Interviewer: A tyrosine on a loop near the start of the chain marks this site on our target, translation initiation factor IF-3 from Orientia.

The target sequence is: MRSFISTNKSSGYLKVNGEIKAKQVRLIDESGNMIGITSLSEAISKAEMAGLDLVEFSQSDLPLCKILDYSKYKYEIKKKAQQAKKKQTKVTVKEIKLRPNIADGDLAIKIKSIKQFLSKNNKVNISVIFKGREIVHAEFGKQILDNIIDVCQVEGKIDSPPKMQGQVITMTMSPNIIKT

The starting minibinder, 74 residues long, is: SREYEAMYRAMESLDPDLAEAAAAIVEKMLPESFASGRWTEMELTEANQIMQVIAEEQYGEEGRQEFLRRLAAQ

Predicted structure:
């Protein structure tokens, strides 16, 4: 049986209390004890006496239900997911550094790296670094960055536009995540 | 379990790095399922809820619905 964990396409949230359709349920109480097969009305009554919710965890003719505080349950899952996601996504903004006089072949290698980072859902911080008098030709750095934006527009988008800070022009690109 | 693998594949098709993060959270919350290879109905439902929350946090409601759509297509 492959359908026990079927999800609601319109909401995706678990059914609670009066939303539960089954006549009987396999009940787990608020302490985690398996009570067993219980009528829906008795299960709801037991949840109400505990000041909690009856939550349907599986769908079948005899669903598994548990008595718990559903708002707290959702909140705890959301907190844990946010912490794990932040750790995963905070691994990084990837850094790509260029010189204004970069050769076409070396630029192609850098662009390939940028595309790969964006395809793996990384933000990319792209810097053009000027040395000495090269800064008098800042337009060359801008042209390189505009080219990168154009060439990488399938994989990513501008997150922060090019800006000069000292002898460095920096921009940030974010990945395009939904690709259909 | 086939049910969990379907969830992982649905998330992986959406975002492979996010799928690994979600699997790590699921393993931390449901360690017995990973050690034994057995998944109760409750554990499978909780894994689904974790996957939905993670998709929503990364990509909003559209991401959550896309995960569910891909899961249903399995």
């Amino acid at each position: 049986m492959r359908s026990f964990i079927s999800t609601n396409k319109s909401s995706g949230y678990l059914k609670v209390n009066g939303e539960i359709k089954a006549k009987q349920v396999r009940l787990i109480d608020e302490s985690g004890n398996m009570i067993g097969i219980t009528s829906l009305s008795e299960a709801i009554s037991k949840a109400e006496m505990a000041g909690l919710d009856l939550v349907e965890f599986s769908q079948s003719d005899l669903p598994l239900c548990k008595i718990l505080d559903y708002s707290k349950y959702k909140y705890e899952i959301k907190k844990k997911a946010q912490q794990a996601k932040k750790k995963q996504t905070k691994v990084t903004v990837k850094e790509i550094k260029l010189r204004p006089n970069i050769a076409d072949g070396d630029l192609a290698i850098k662009i390939k790296s940028i595309k790969q980072f964006l395809s793996k859902n990384n933000k990319v911080n792209i810097s053009v670094i000027f040395k000495g008098r090269e800064i008098v030709h800042a337009e060359f750095g801008k042209q390189i960055l505009d080219n990168i934006i154009d060439v990488c527009q399938v994989e990513g988008k501008i997150d922060s536009p090019p800006k000069m800070q000292g002898q460095v022009i920096t921009m940030t690109m974010s990945p395009n995540i939904i690709k259909t | 379990s086939r049910e969990y693998e379907a969830m992982y594949r649905a998330m992986e098709s959406l975002d492979p790095d996010l799928a690994e993060a979600a699997a790590a959270i699921v393993e931390k919350m449901l360690p017995e399922s990973f050690a034994s290879g057995r998944w109760t109905e409750m554990e499978l439902t909780e894994a689904n809820q974790i996957m939905q929350v993670i998709a929503e946090e990364q990509y909003g409601e559209e991401g959550r619905q896309e995960f569910l759509r891909r899961l249903a297509a399995q």

Designer: All the structures and outcomes here are computed rather than measured, so real binding may differ.

Interviewer: The first step is E46K, in the binder's fourth helix. What happens?

Designer: It scores below the start, which remains the baseline. Neither version settles into a reliable position on the target, so contacts cannot explain the difference.

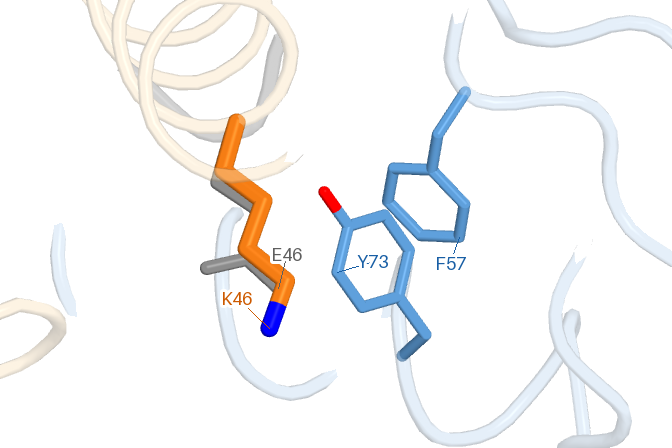
E46K beside target F57 and Y73, with the old side chain gray, the new one orange and target residues blue. Dashes in these pictures mark polar contacts in a single prediction; the description keeps to bonds found in a majority of the models.

Interviewer: What about I25V, in the second helix?

Designer: That is a predicted gain and becomes the baseline. The binder now has a credible placement, with its V25 against target K80 and A81. Valine is one carbon smaller than isoleucine, so space against this target helix may be tight.

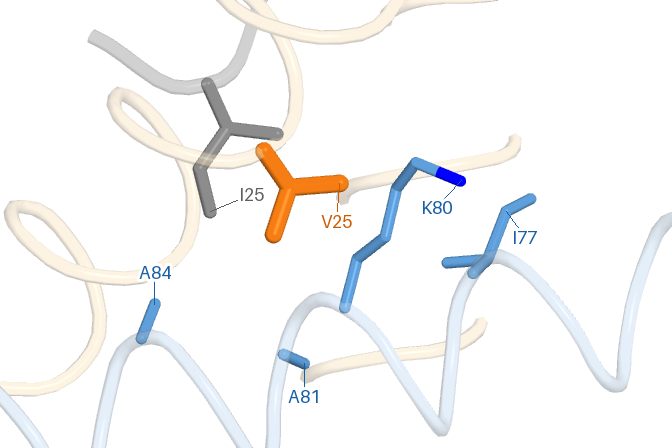
I25V with target I77, K80, A81 and A84.

Interviewer: And A21V, one turn away?

Designer: It is expected to help, and is kept alongside V25. The binder's alanine only grazes target A84, K85 and Q88, whereas valine rests on A81, A84 and K85. The added methyl groups probably fill a gap, outweighing the loss of a hydrogen bond from binder E57 to target Q82.

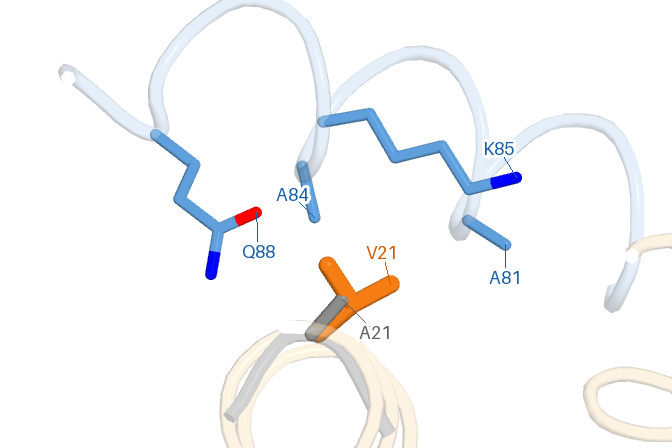
A21V with target A81, A84, K85 and Q88.

Interviewer: What does reversing a charge with K28E do?

Designer: It is predicted to be neutral, so the baseline keeps lysine. Both side chains lie against target K80, and glutamate adds a salt bridge to it. Pairing those charges may barely repay the cost of taking them out of water.

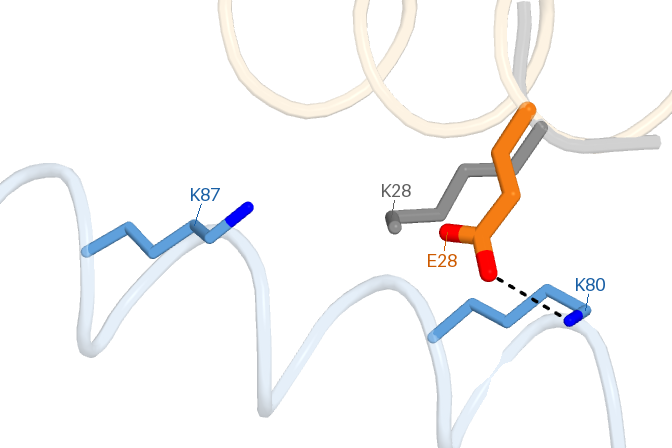
K28E with target K80 and K87.

Interviewer: How do D17E and Q49H fare together?

Designer: They score about level with the baseline and are not adopted. Binder position 17 keeps its backbone hydrogen bond to target Q88. In the fourth helix, H49 preserves glutamine's hydrogen bond to target Y70 and its contact with L14, while trading packing on Y13 for Y70 and Y73. This looks like an even exchange.

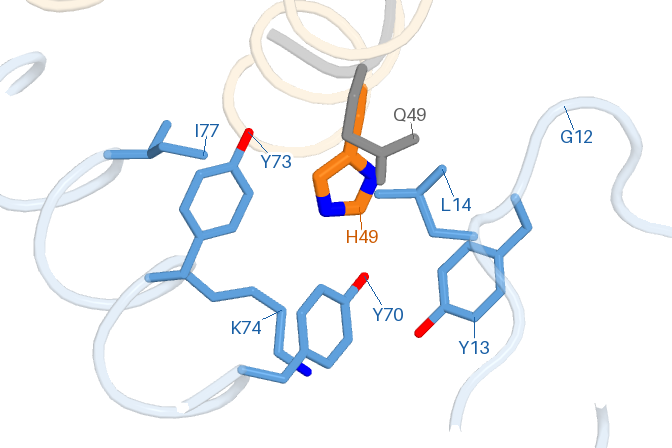
Q49H with target Y13, L14, Y70 and Y73 among the residues drawn.

Interviewer: Further along that helix, what about E56I?

Designer: It is expected to hurt, and E56 stays. Isoleucine touches target G12 and Y13 but cannot make glutamate's hydrogen bond to Y13. Binder Q49 also loses its bond to target Y70, so missing polar contacts are a plausible cause.

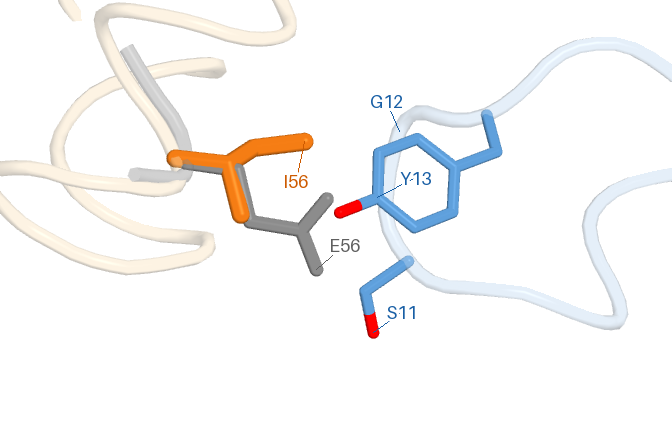
E56I with target S11, G12 and Y13.

Interviewer: And E57H combined with R64F?

Designer: That is a large predicted loss, and both are dropped. In the baseline, binder E57 leans on target K78, while R64, in the binder's fifth helix, touches target Y13 and hydrogen-bonds to the backbone of S11. The variant has no dependable placement, and neither substitution can be blamed alone.

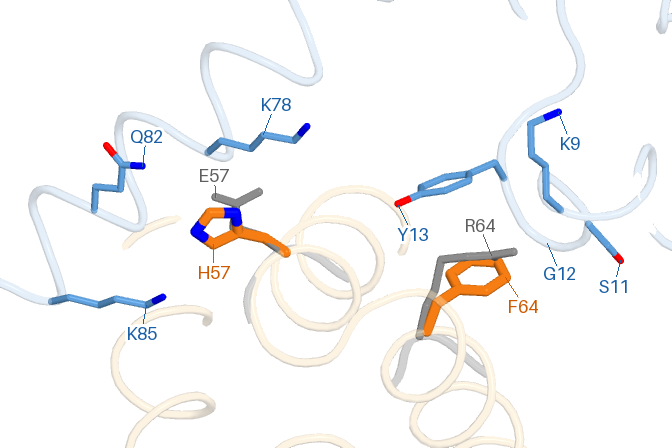
E57H and R64F, laid onto the earlier design's pose, with target residues including S11, Y13 and K78.

Interviewer: What happens with V25M?

Designer: The variant is expected to be a much weaker binder, so valine remains. Methionine still meets target K80 and A81, but along the same helix, binder D17, V21 and K28 lose contacts with target Q88, A81 and K80, respectively. The longer side chain probably pushes the helices apart, consistent with valine also outdoing isoleucine.

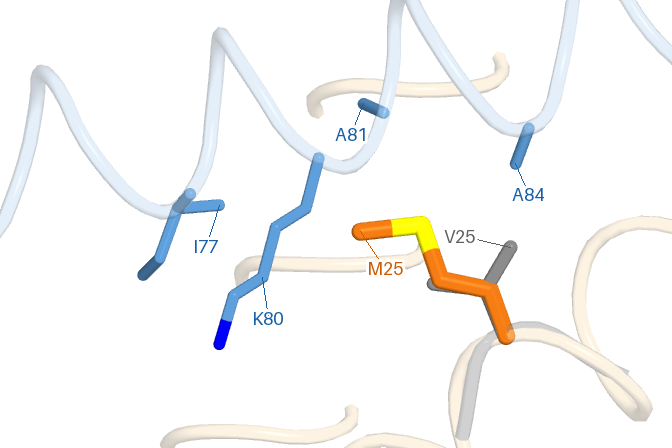
V25M with target I77, K80, A81 and A84, the old binder laid onto the new pose.

Interviewer: How about E46L with Q52T?

Designer: The pair scores below the baseline and is set aside. Binder L46 keeps glutamate's contact with target F57 and adds Y73. Binder T52 touches target G12 but lacks glutamine's hydrogen bond to that backbone and its packing on Y13. The backbone bond between binder D17 and target Q88 goes too. Either substitution could be responsible.

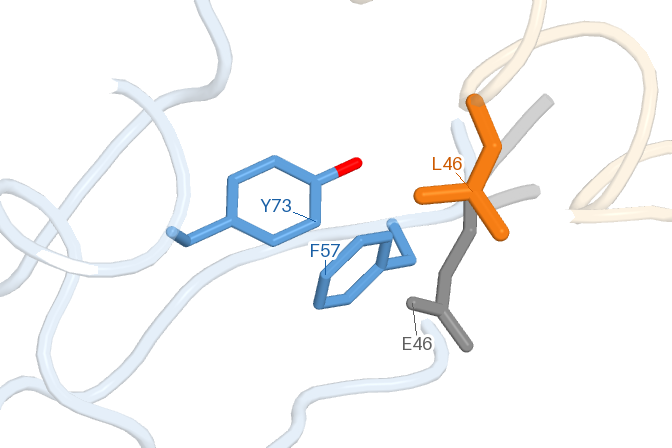
E46L with target F57 and Y73.

Interviewer: What does V21M do?

Designer: It is predicted to be strongly deleterious, so V21 stays. Methionine meets the same target residues, A81, A84 and K85, yet binder V53 and E56 both come away from target Y13. Its length may disturb the binder's seating, though the contacts hardly explain so large a drop.

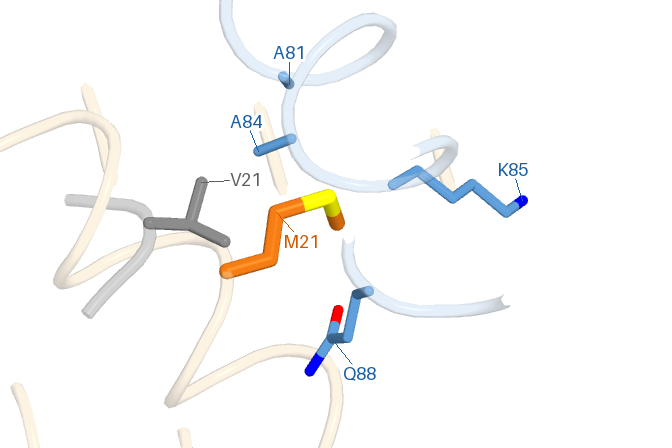
V21M with target A81, A84, K85 and Q88.

Interviewer: And E56L?

Designer: That is a predicted loss, leaving the baseline unchanged. Like isoleucine, leucine lies against target G12 and Y13 without the hydrogen bond to Y13. Hydrophobic contact seems a poor replacement for glutamate beside this loop.

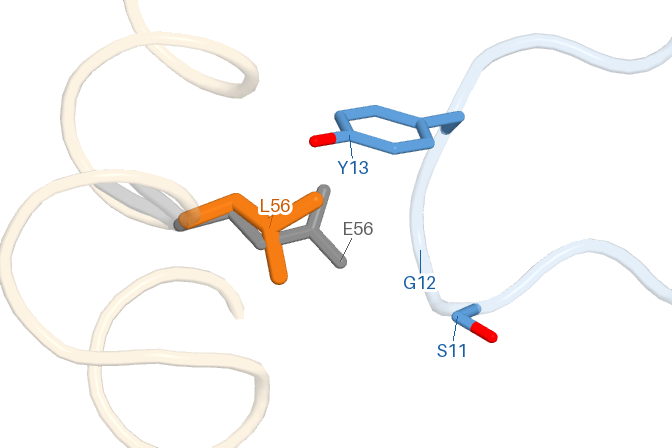
E56L with target S11, G12 and Y13, the old binder laid onto the new pose.

Interviewer: This step pairs V21I with V53F. How does it compare?

Designer: It is expected to make little difference, and neither is carried forward. Binder I21 keeps valine's contacts and adds target Q88. In the fourth helix, F53 retains target Y13 and I77 but gives up K74 and K78. The whole binder shifts, so gains and losses may cancel.

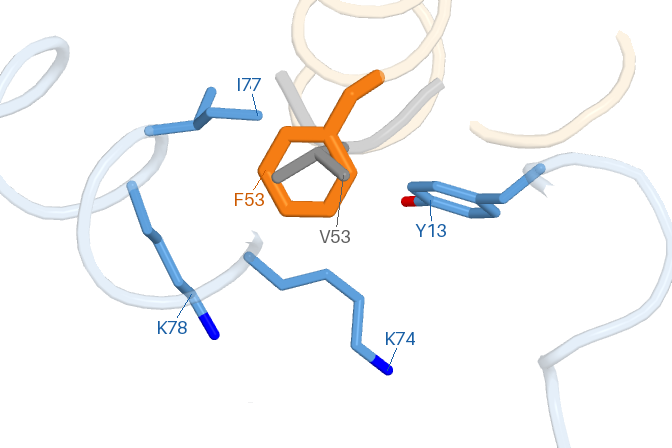
V53F with target Y13, K74, I77 and K78.

Interviewer: What about an aromatic ring, with E56W?

Designer: It scores far below the baseline and is discarded. Tryptophan only brushes target Y13, with no hydrogen bond. Binder R64 also loses its bond to the backbone of target S11, and binder V53 leaves target K78. The ring may be too bulky to settle here.

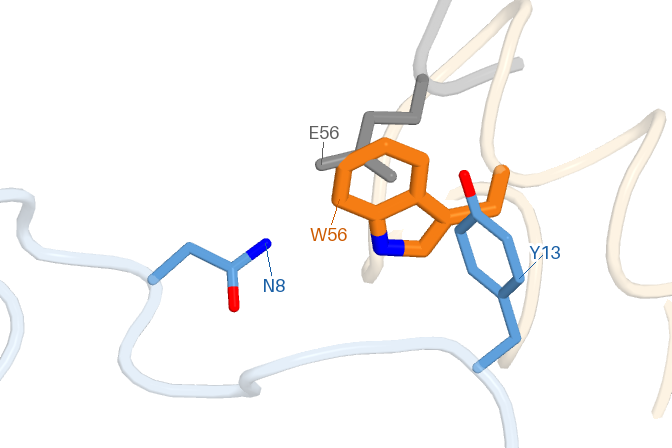
E56W with target N8 and Y13.

Interviewer: And E41P, early in the fourth helix?

Designer: It is predicted to be neutral, and E41 is retained. Glutamate touches target S58, while proline makes no consistent contact, which suggests that touch is worth little. Proline is also often tolerated near a helix's start.

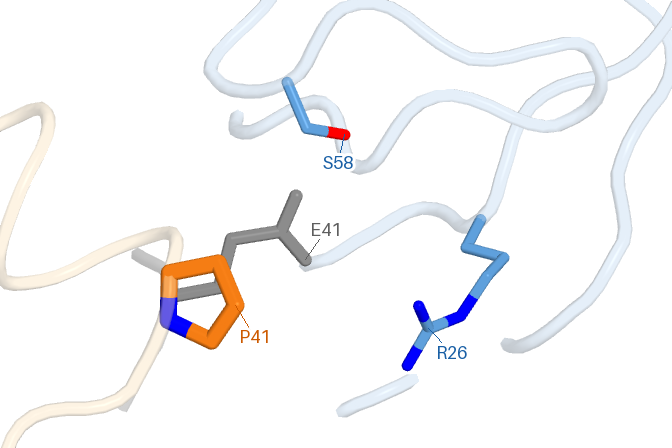
E41P with target R26 and S58.

Interviewer: What comes of T45L with Q58E?

Designer: This variant is expected to be a much stronger binder and becomes the baseline. Binder T45 touches target L14 and F57 and hydrogen-bonds to the F57 backbone. Leucine instead settles against target F57, S58 and L64, a largely hydrophobic patch. At the helix's other end, binder E58 turns a hydrogen bond with target K85 into a salt bridge, and binder E46 also gains one with target K66. Both substitutions make chemical sense, but their shares cannot be separated.

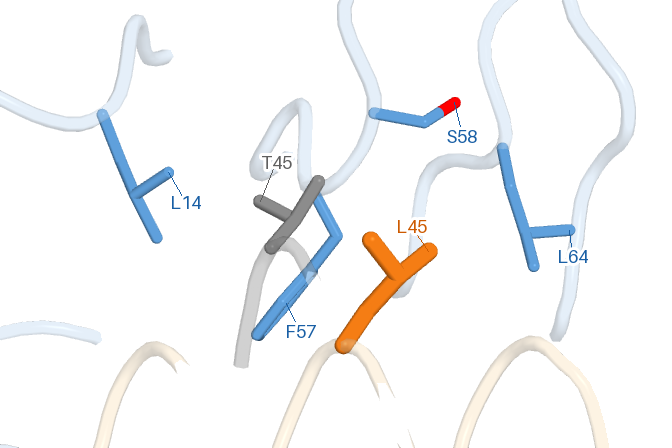
T45L with target L14, F57, S58 and L64.

Interviewer: Which design is best overall?

Designer: That one, which carries A21V, I25V, T45L and Q58E. It scores far above the start, with a confidently predicted interface.

Its sequence is: SREYEAMYRAMESLDPDLAEVAAAVVEKMLPESFASGRWTEMELLEANQIMQVIAEEEYGEEGRQEFLRRLAAQ

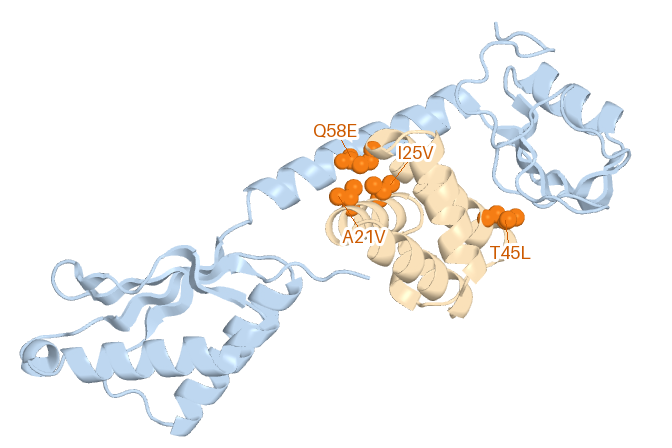
The whole final complex, with the target pale blue, the binder pale orange and side chains that differ from the start as orange spheres.

Interviewer: So what does this target want from a binder?

Designer: The predictions favor compact hydrophobic side chains against the target helix around A81, with valine at binder positions 21 and 25. Binder M29, I50, V53 and I54 gather around target I77, while binder M42 and L45 cover target F57 and L64.

Around that core, the favored design places acids opposite basic residues: binder E41, E46, E57 and E58 pair with target R26, K66, K78 and K85, respectively. Binder D17 and Q49 add hydrogen bonds to target Q88 and Y70. An extra salt bridge does not guarantee a gain, as K28E shows.

The predictions also favor glutamate at binder position 56, although in the best design it touches target S11 rather than bonding to Y13. They argue against hydrophobic replacements there, methionine at 21 or 25, lysine at 46, and the pairs E46L with Q52T and E57H with R64F.